# Interface mutations in a minibinder against a Rhodothermales LCCL domain-containing protein

The target is an LCCL domain-containing protein from Rhodothermales.

Target sequence: MRRLSCALLLLASVAGCSSSDQAAPAVEVAQTVDATWSTDARVGREAMGRYAFVCSPNPPESDRGAIVWGSGPYTDDSSVCRAGVHAGAITYASGGRVVIEMRPGQEQYVGSVRNGVETEDYGSWGGSFAVVR

Starting binder sequence: MISLKSLIKSALMEAYEILLPEGEIVDEDEFEEYAEEGAEYLEENGVEITEEELEEILEDVKEAMKENGLKDVQDFMNPFMKTLKEFVFRKKAQ

Predicted structure:
Amino acid sequence: MRRLSCALLLLASVAGCSSSDQAAPAVEVAQTVDATWSTDARVGREAMGRYAFVCSPNPPESDRGAIVWGSGPYTDDSSVCRAGVHAGAITYASGGRVVIEMRPGQEQYVGSVRNGVETEDYGSWGGSFAVVR
Amino acid sequence: MISLKSLIKSALMEAYEILLPEGEIVDEDEFEEYAEEGAEYLEENGVEITEEELEEILEDVKEAMKENGLKDVQDFMNPFMKTLKEFVFRKKAQ
Repeated sequence: MRRLSCALLLLASVAGCSSSDQAAPAVEVAQTVDATWSTDARVGREAMGRYAFVCSPNPPESDRGAIVWGSGPYTDDSSVCRAGVHAGAITYASGGRVVIEMRPGQEQYVGSVRNGVETEDYGSWGGSFAVVR
Repeated sequence: MISLKSLIKSALMEAYEILLPEGEIVDEDEFEEYAEEGAEYLEENGVEITEEELEEILEDVKEAMKENGLKDVQDFMNPFMKTLKEFVFRKKAQ
């Protein structure tokens, strides 16, 4: 009884098939961090590579003040999520996943205003990151 | 009971001496002025700092500077003040 009913229901079930939209594979990273809007890139100081940071959507205004230095690369003590907004990888409204790549330090970092985020100038700082879109 | 300024001064001098292997001796009065600046910044923002937190800040500064040359105290104090501002922001944001 179950085999005959399952055969007919399975044909109907297969005809109603669960075509799923598969997301594209995420960029491979050494670690994924559940971030706050003040979380920096210190996790990446010991091992060069890529790191993902998951940023919440719609942070309150009080969480939008974390400092960012540079315009890509950024100092590694910069807020990763706000650097992600500055670089155009995410928005405050959507939040989302920011992937960074750790880089050697720079002798100068130039601030700018991009995507509603103002970043600071700095001189020499011994560790940095780039935002990977 | 050590004042906040004295605590910061001692920590700055200790951290700076580690970064300056050439045995250069810097005017202690100069460190007192910088310690006052750091203490005033914390006080103006109503933020307290423990000895352990200060040591963590200075370890971050030393790590960030390990490939930089030190030419004078300002080369060390600029990164320190940068990191202190971040500490204050995080304390106020909880």

All structures and changes in binding described here are predictions, not measurements.

## Helices 3 and 4 against the target's aromatic residues

The first variant is P79->D + K85->L, both in the binder's helix 4. P79 rests against the target's W125, while K85 only grazes the target's I67. Probably, the pair leaves the binder holding the target less tightly. No reliable bound structure emerges, but a carboxylate may be costly to bury against a tryptophan ring.

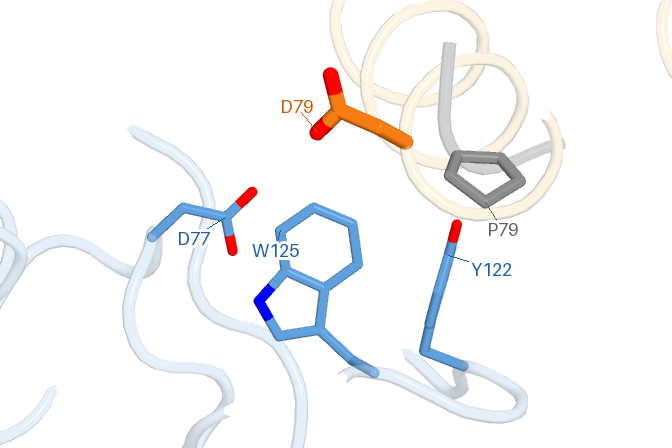
P79->D is shown with the old side chain in gray, the new one in orange, and target residues D77, Y122 and W125 in blue. Here and below, any dashes link polar atoms that lie close in one sampled model; the text goes by what most predictions agree on, which may be fewer bonds.

A64->E + K82->E is also made from the starting design. A64, in helix 3, touches target W125 and shares a backbone hydrogen bond with target G126. K82 lies among the target's W69, Y122 and W125, hydrogen-bonding to its T75 and pairing with its D77. The computed effect on binding is unfavorable. The new contacts are uncertain, although glutamate at 82 would plausibly repel the aspartate that lysine attracts.

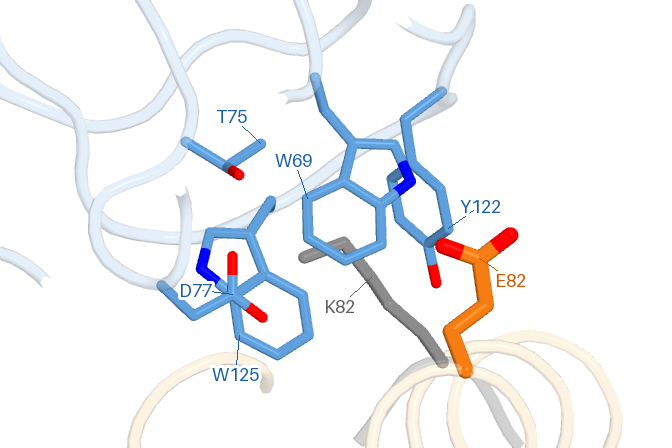
K82->E is laid onto the earlier design's pose among target W69, T75, D77, Y122 and W125.

In E63->D + F89->Y + R90->F, the original E63 brushes target R45 and F89 covers target G65 and A66. R90 bonds to the target's S38 backbone and D40 side chain, close to its R42. With these mutations installed, the design is expected to be an inferior binder. It cannot be placed reliably, and the loss of R90's polar contacts is only one possible cause.

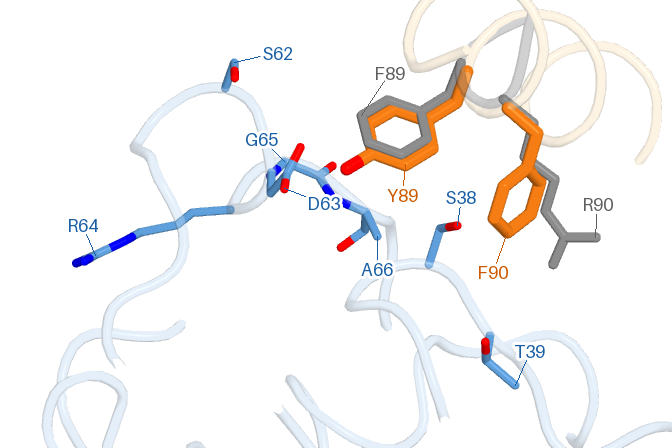
F89->Y and R90->F are superimposed on the earlier design's pose near target S38, G65 and A66.

P79->Q + R90->I replaces the proline on target W125 and the arginine paired with target D40. It is predicted to weaken binding, so the starting design remains the best design so far. No dependable pose shows why, though glutamine may be too large or polar for the space beside the ring.

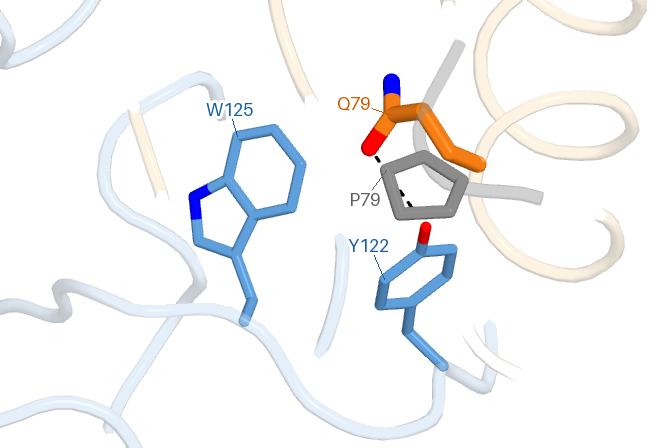
P79->Q is shown beside target Y122 and W125.

## Helix 4 along target G65, A66 and D77

G38->A + E86->R + F89->Y combines a helix 2 position that has no stable target contact with E86, which lies against target W69 and the similarly charged D77, and F89, which covers target G65 and A66. In the model, the combination leaves the binder gripping the target more tightly, and it becomes the best design so far.

R86 sits against target D77 and forms a salt bridge with target D40. Y89 hydrogen-bonds to the backbone of target G65 and A66 and also reaches I67. A38 stays out of contact, and binder N68 loses its bond to target S124. Relief of charge repulsion and the added tyrosine hydroxyl are both plausible contributors, but neither is tested alone.

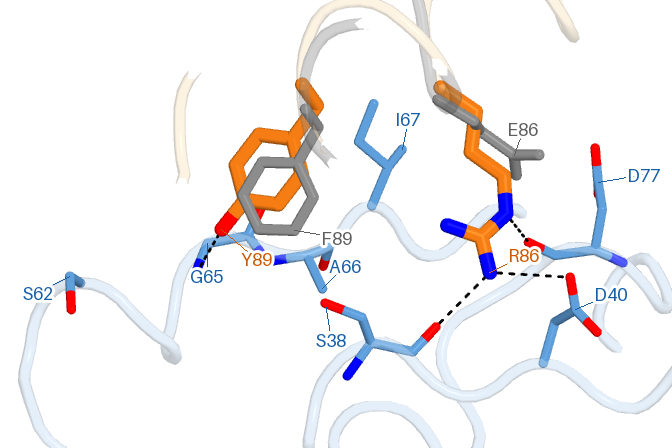
F89->Y and E86->R are shown with target D40, G65, A66, I67 and D77.

On this new background, P79->Y + R86->I + Y89->F alters the residues that meet target W125, D40 and the G65–A66 backbone, respectively. Its predicted effect on binding is unfavorable. The bound arrangement is unresolved, but isoleucine cannot form a salt bridge, phenylalanine lacks the hydroxyl, and tyrosine may crowd position 79.

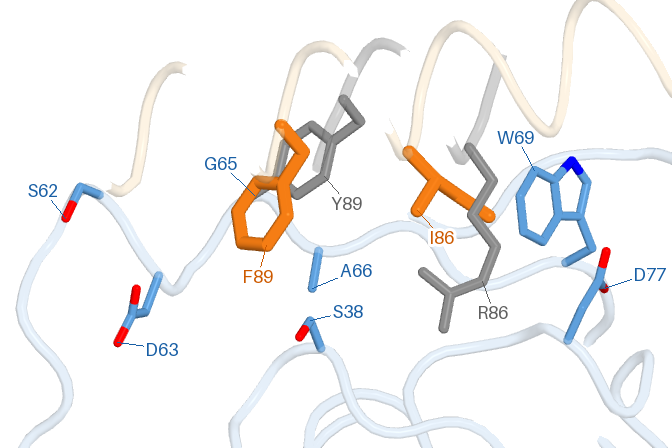
Y89->F and R86->I appear alongside target G65, A66, W69 and D77.

K82->Y + Y89->F exchanges the lysine held by target T75, D77 and the nearby rings, together with the tyrosine bonded to the target backbone. With both installed, the design is predicted to be a far inferior binder. No trustworthy pose results. Lysine may suit this site because its methylene groups can lie against aromatic rings while its charged tip reaches the aspartate, a combination tyrosine cannot supply.

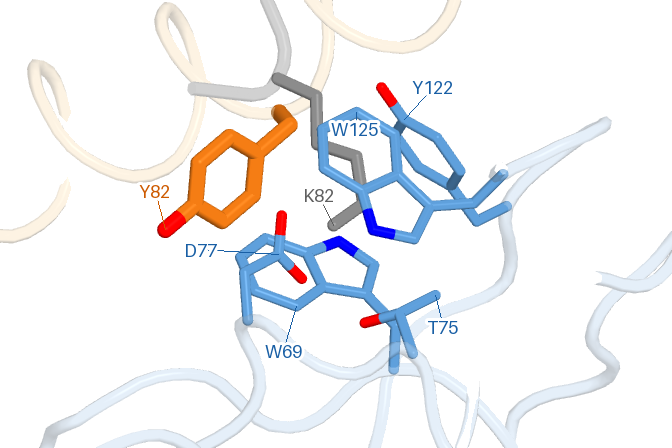
K82->Y is shown among target W69, T75, D77, Y122 and W125.

K82->R + R90->E changes the same enclosed lysine, along with R90, which now merely sits near the like charge of target R42. The pair greatly weakens modelled binding, and its contacts cannot be assigned. Arginine keeps the positive charge, so its broad guanidinium group may fit the site poorly, although the new glutamate could also contribute.

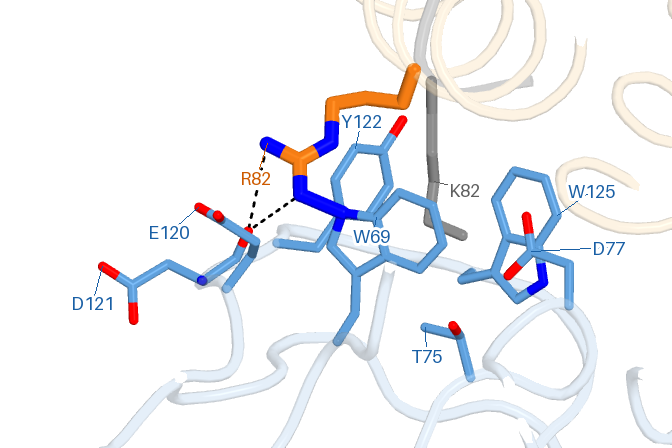
K82->R is drawn with target W69, T75, D77, E120, Y122 and W125.

## Helix 3 beside target R42 and R45

D60->Q + E63->D replaces an aspartate that forms salt bridges with target R42 and R45, and a glutamate that only skims R45. The binder is predicted to hold the target about as tightly, and the mutations are not kept. Q60 lies against target R42 and hydrogen-bonds to it, while D63 remains marginal. The salt bridges may add little, or the new bond may compensate for them.

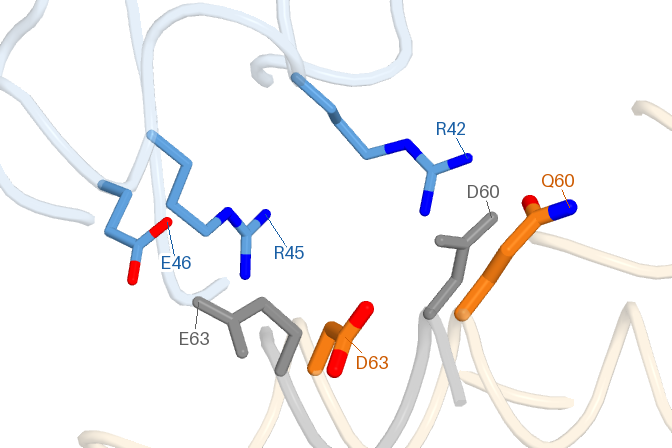
D60->Q and E63->D are shown with target R42, R45 and E46.

## The surface around target W69 and W125

In P79->A + R86->K, the outgoing proline touches target W125, and the outgoing arginine pairs with target D40 while resting on D77. The computed effect on binding is strongly favorable, making this the best design so far.

The binder shifts on the target. A79 makes a backbone hydrogen bond with target Y122, and K86 lies along target W69 and pairs with D77. In helix 3, D60 gives up its salt bridges, E67 pairs with target R42, and N68 engages target R45 and W125. A small residue at 79 and a slimmer cation at 86 may let both helices settle better, though their contributions cannot be separated.

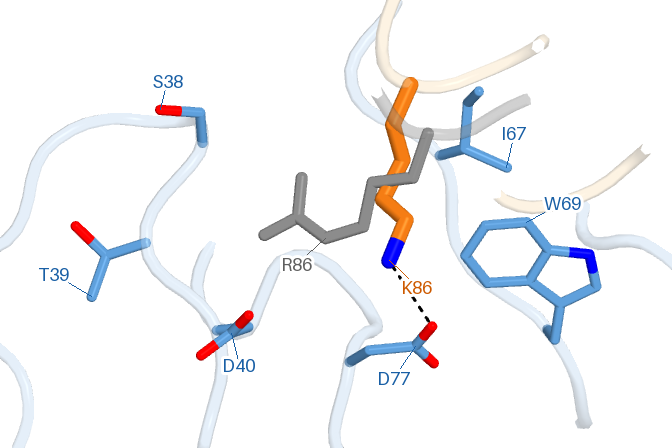
R86->K is shown near target D40, I67, W69 and D77.

Built on that design, E30->I + M77->L + K86->F changes two residues without lasting target contacts and the lysine on target W69 and D77. With these installed, the design is expected to be a roughly equivalent binder, and it is not carried forward. F86 rests against target I67 and D77, binder K85 moves from target I67 to W69, and Y89 leaves target D63. Nonpolar contact may therefore substitute for the salt bridge at 86.

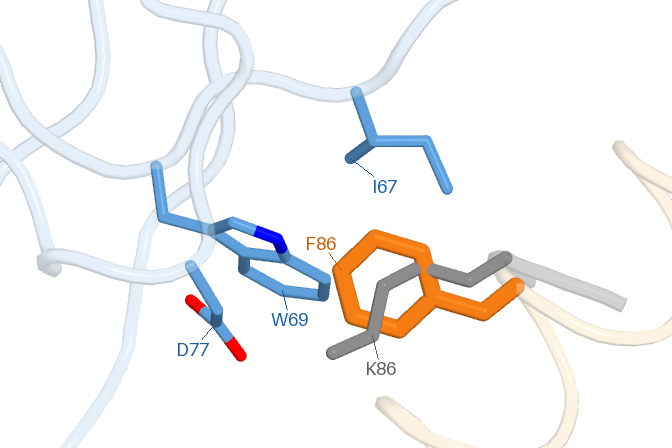
K86->F is drawn beside target I67, W69 and D77.

A64->R + K86->R + K92->Q replaces the alanine on target W125, the lysine on target W69 and D77, and a lysine that scarcely reaches target S62. It is predicted to weaken binding greatly. In a shifted pose, R64 keeps contact with target W125 and pairs with D40, but approaches the positive R42 and R45. R86 touches target I67 and W69 without a salt bridge, Q92 makes no stable contact, and binder N68 loses its hydrogen bonds. Bulk and repulsion at 64 may displace helix 3, and the return to arginine at 86 may add to the cost.

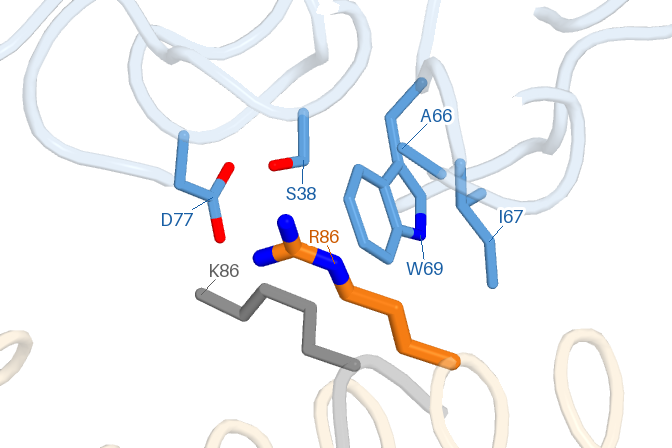
K86->R is shown with target S38, A66, I67, W69 and D77.

A64->I + K82->R + K85->W enlarges the alanine on target W125, the lysine among the target's rings, and K85, which now lies on target I67 and pairs with E120. In the prediction, the binder holds the target far less tightly. No credible complex is obtained, so crowding is only a conjecture, albeit one consistent with the earlier variant carrying arginine at 82.

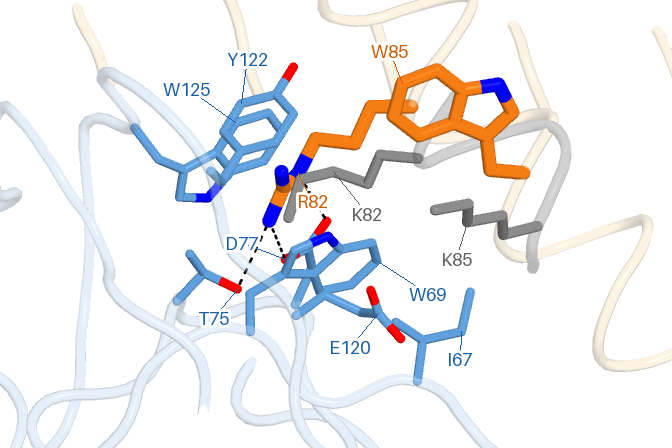
K82->R and K85->W appear with target I67, W69, D77, E120, Y122 and W125.

## The target loops bearing I67, E120 and S124

D75->N + Y89->R alters an aspartate in glancing contact with target S124 and the tyrosine that now covers target D63, G65 and A66. The modelled effect on binding is unfavorable. N75 has no persistent contact, while R89 bonds to the target's G65 backbone, touches its I67 and pairs with its E120. The pose shifts, with binder D60 replacing E67 at target R42, and N68 losing target R45 and W125. The new polar contacts apparently fail to repay this rearrangement and the loss of the ring.

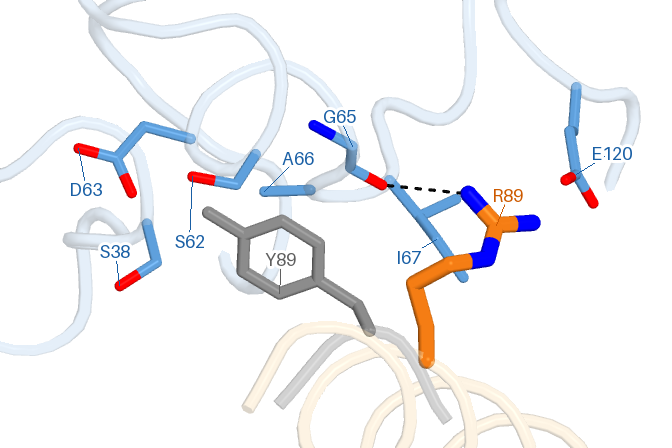
Y89->R is shown near target D63, G65, A66, I67 and E120.

K82->H + K85->G removes the lysines paired with target D77 and E120, respectively. With both mutations installed, the design is computed to be a much poorer binder. H82 still sits among the target's rings but offers D77 only a hydrogen bond, and G85 hardly reaches target I67. Contacts made by binder E67, N68, L70 and K86 also change. The lost positive charges are a likely cause, and glycine may additionally destabilize helix 4.

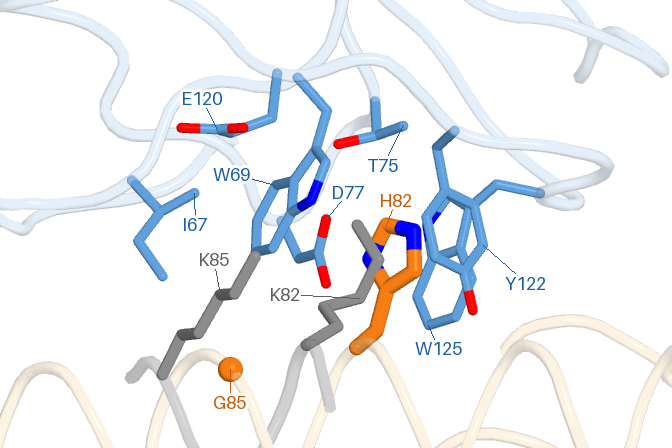
K82->H and K85->G are drawn with target I67, W69, D77, E120, Y122 and W125.

L70->Q + K86->S replaces a loop leucine resting on target S124 and W125, and the lysine on target W69 and D77. The pair sharply weakens predicted binding. Q70 trades that packing for a hydrogen bond to the target's S124 backbone, and S86 only grazes target I67 and W69. Binder K85 loses target I67 and E120, although Y89 gains hydrogen bonds to the target's R64 backbone and R82. Reduced cover of both tryptophans, together with the lost salt bridges, probably outweighs these gains.

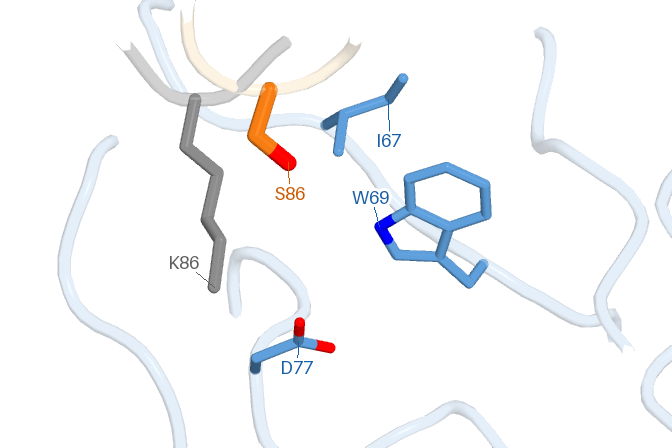
K86->S is shown beside target I67, W69 and D77.

## What the target wants from a binder

The best design overall carries G38->A + P79->A + E86->K + F89->Y relative to the start, and it is predicted to bind far better, with a confidently modelled interface.

Final binder sequence: MISLKSLIKSALMEAYEILLPEGEIVDEDEFEEYAEEAAEYLEENGVEITEEELEEILEDVKEAMKENGLKDVQDFMNAFMKTLKKFVYRKKAQ

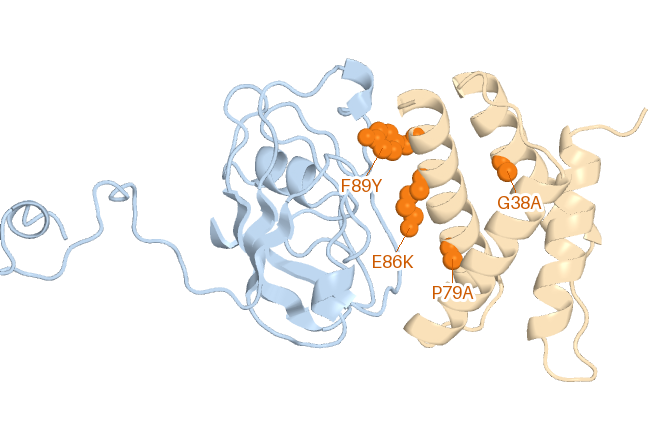
The whole final complex is shown with the target in pale blue, the binder in pale orange, and side chains that differ from the start as orange spheres.

Because every variant combines mutations, the preferences of single positions remain inferences. The predictions favor an interface centered on helix 4, with lysine at 82 lying among the target's W69, Y122 and W125 and reaching its T75 and D77. They favor a small alanine at 79, lysine at 85 toward target I67 and E120, and tyrosine at 89 over target G65 and A66. Position 86 appears to need a side chain large enough to pack near target D77 without repelling it: lysine serves, and phenylalanine seems tolerated.

Outside helix 4, the favored design surrounds target W125 with a compact A64, a hydrogen-bonding N68 and a nonpolar L70, while E67 pairs with target R42. The predictions argue against replacing K82, even with arginine, and against bulky residues at 64, acidic or large ones at 79, arginine at 89, and exchanging the packing at 70, 85 and 86 for neutral polar or very short side chains.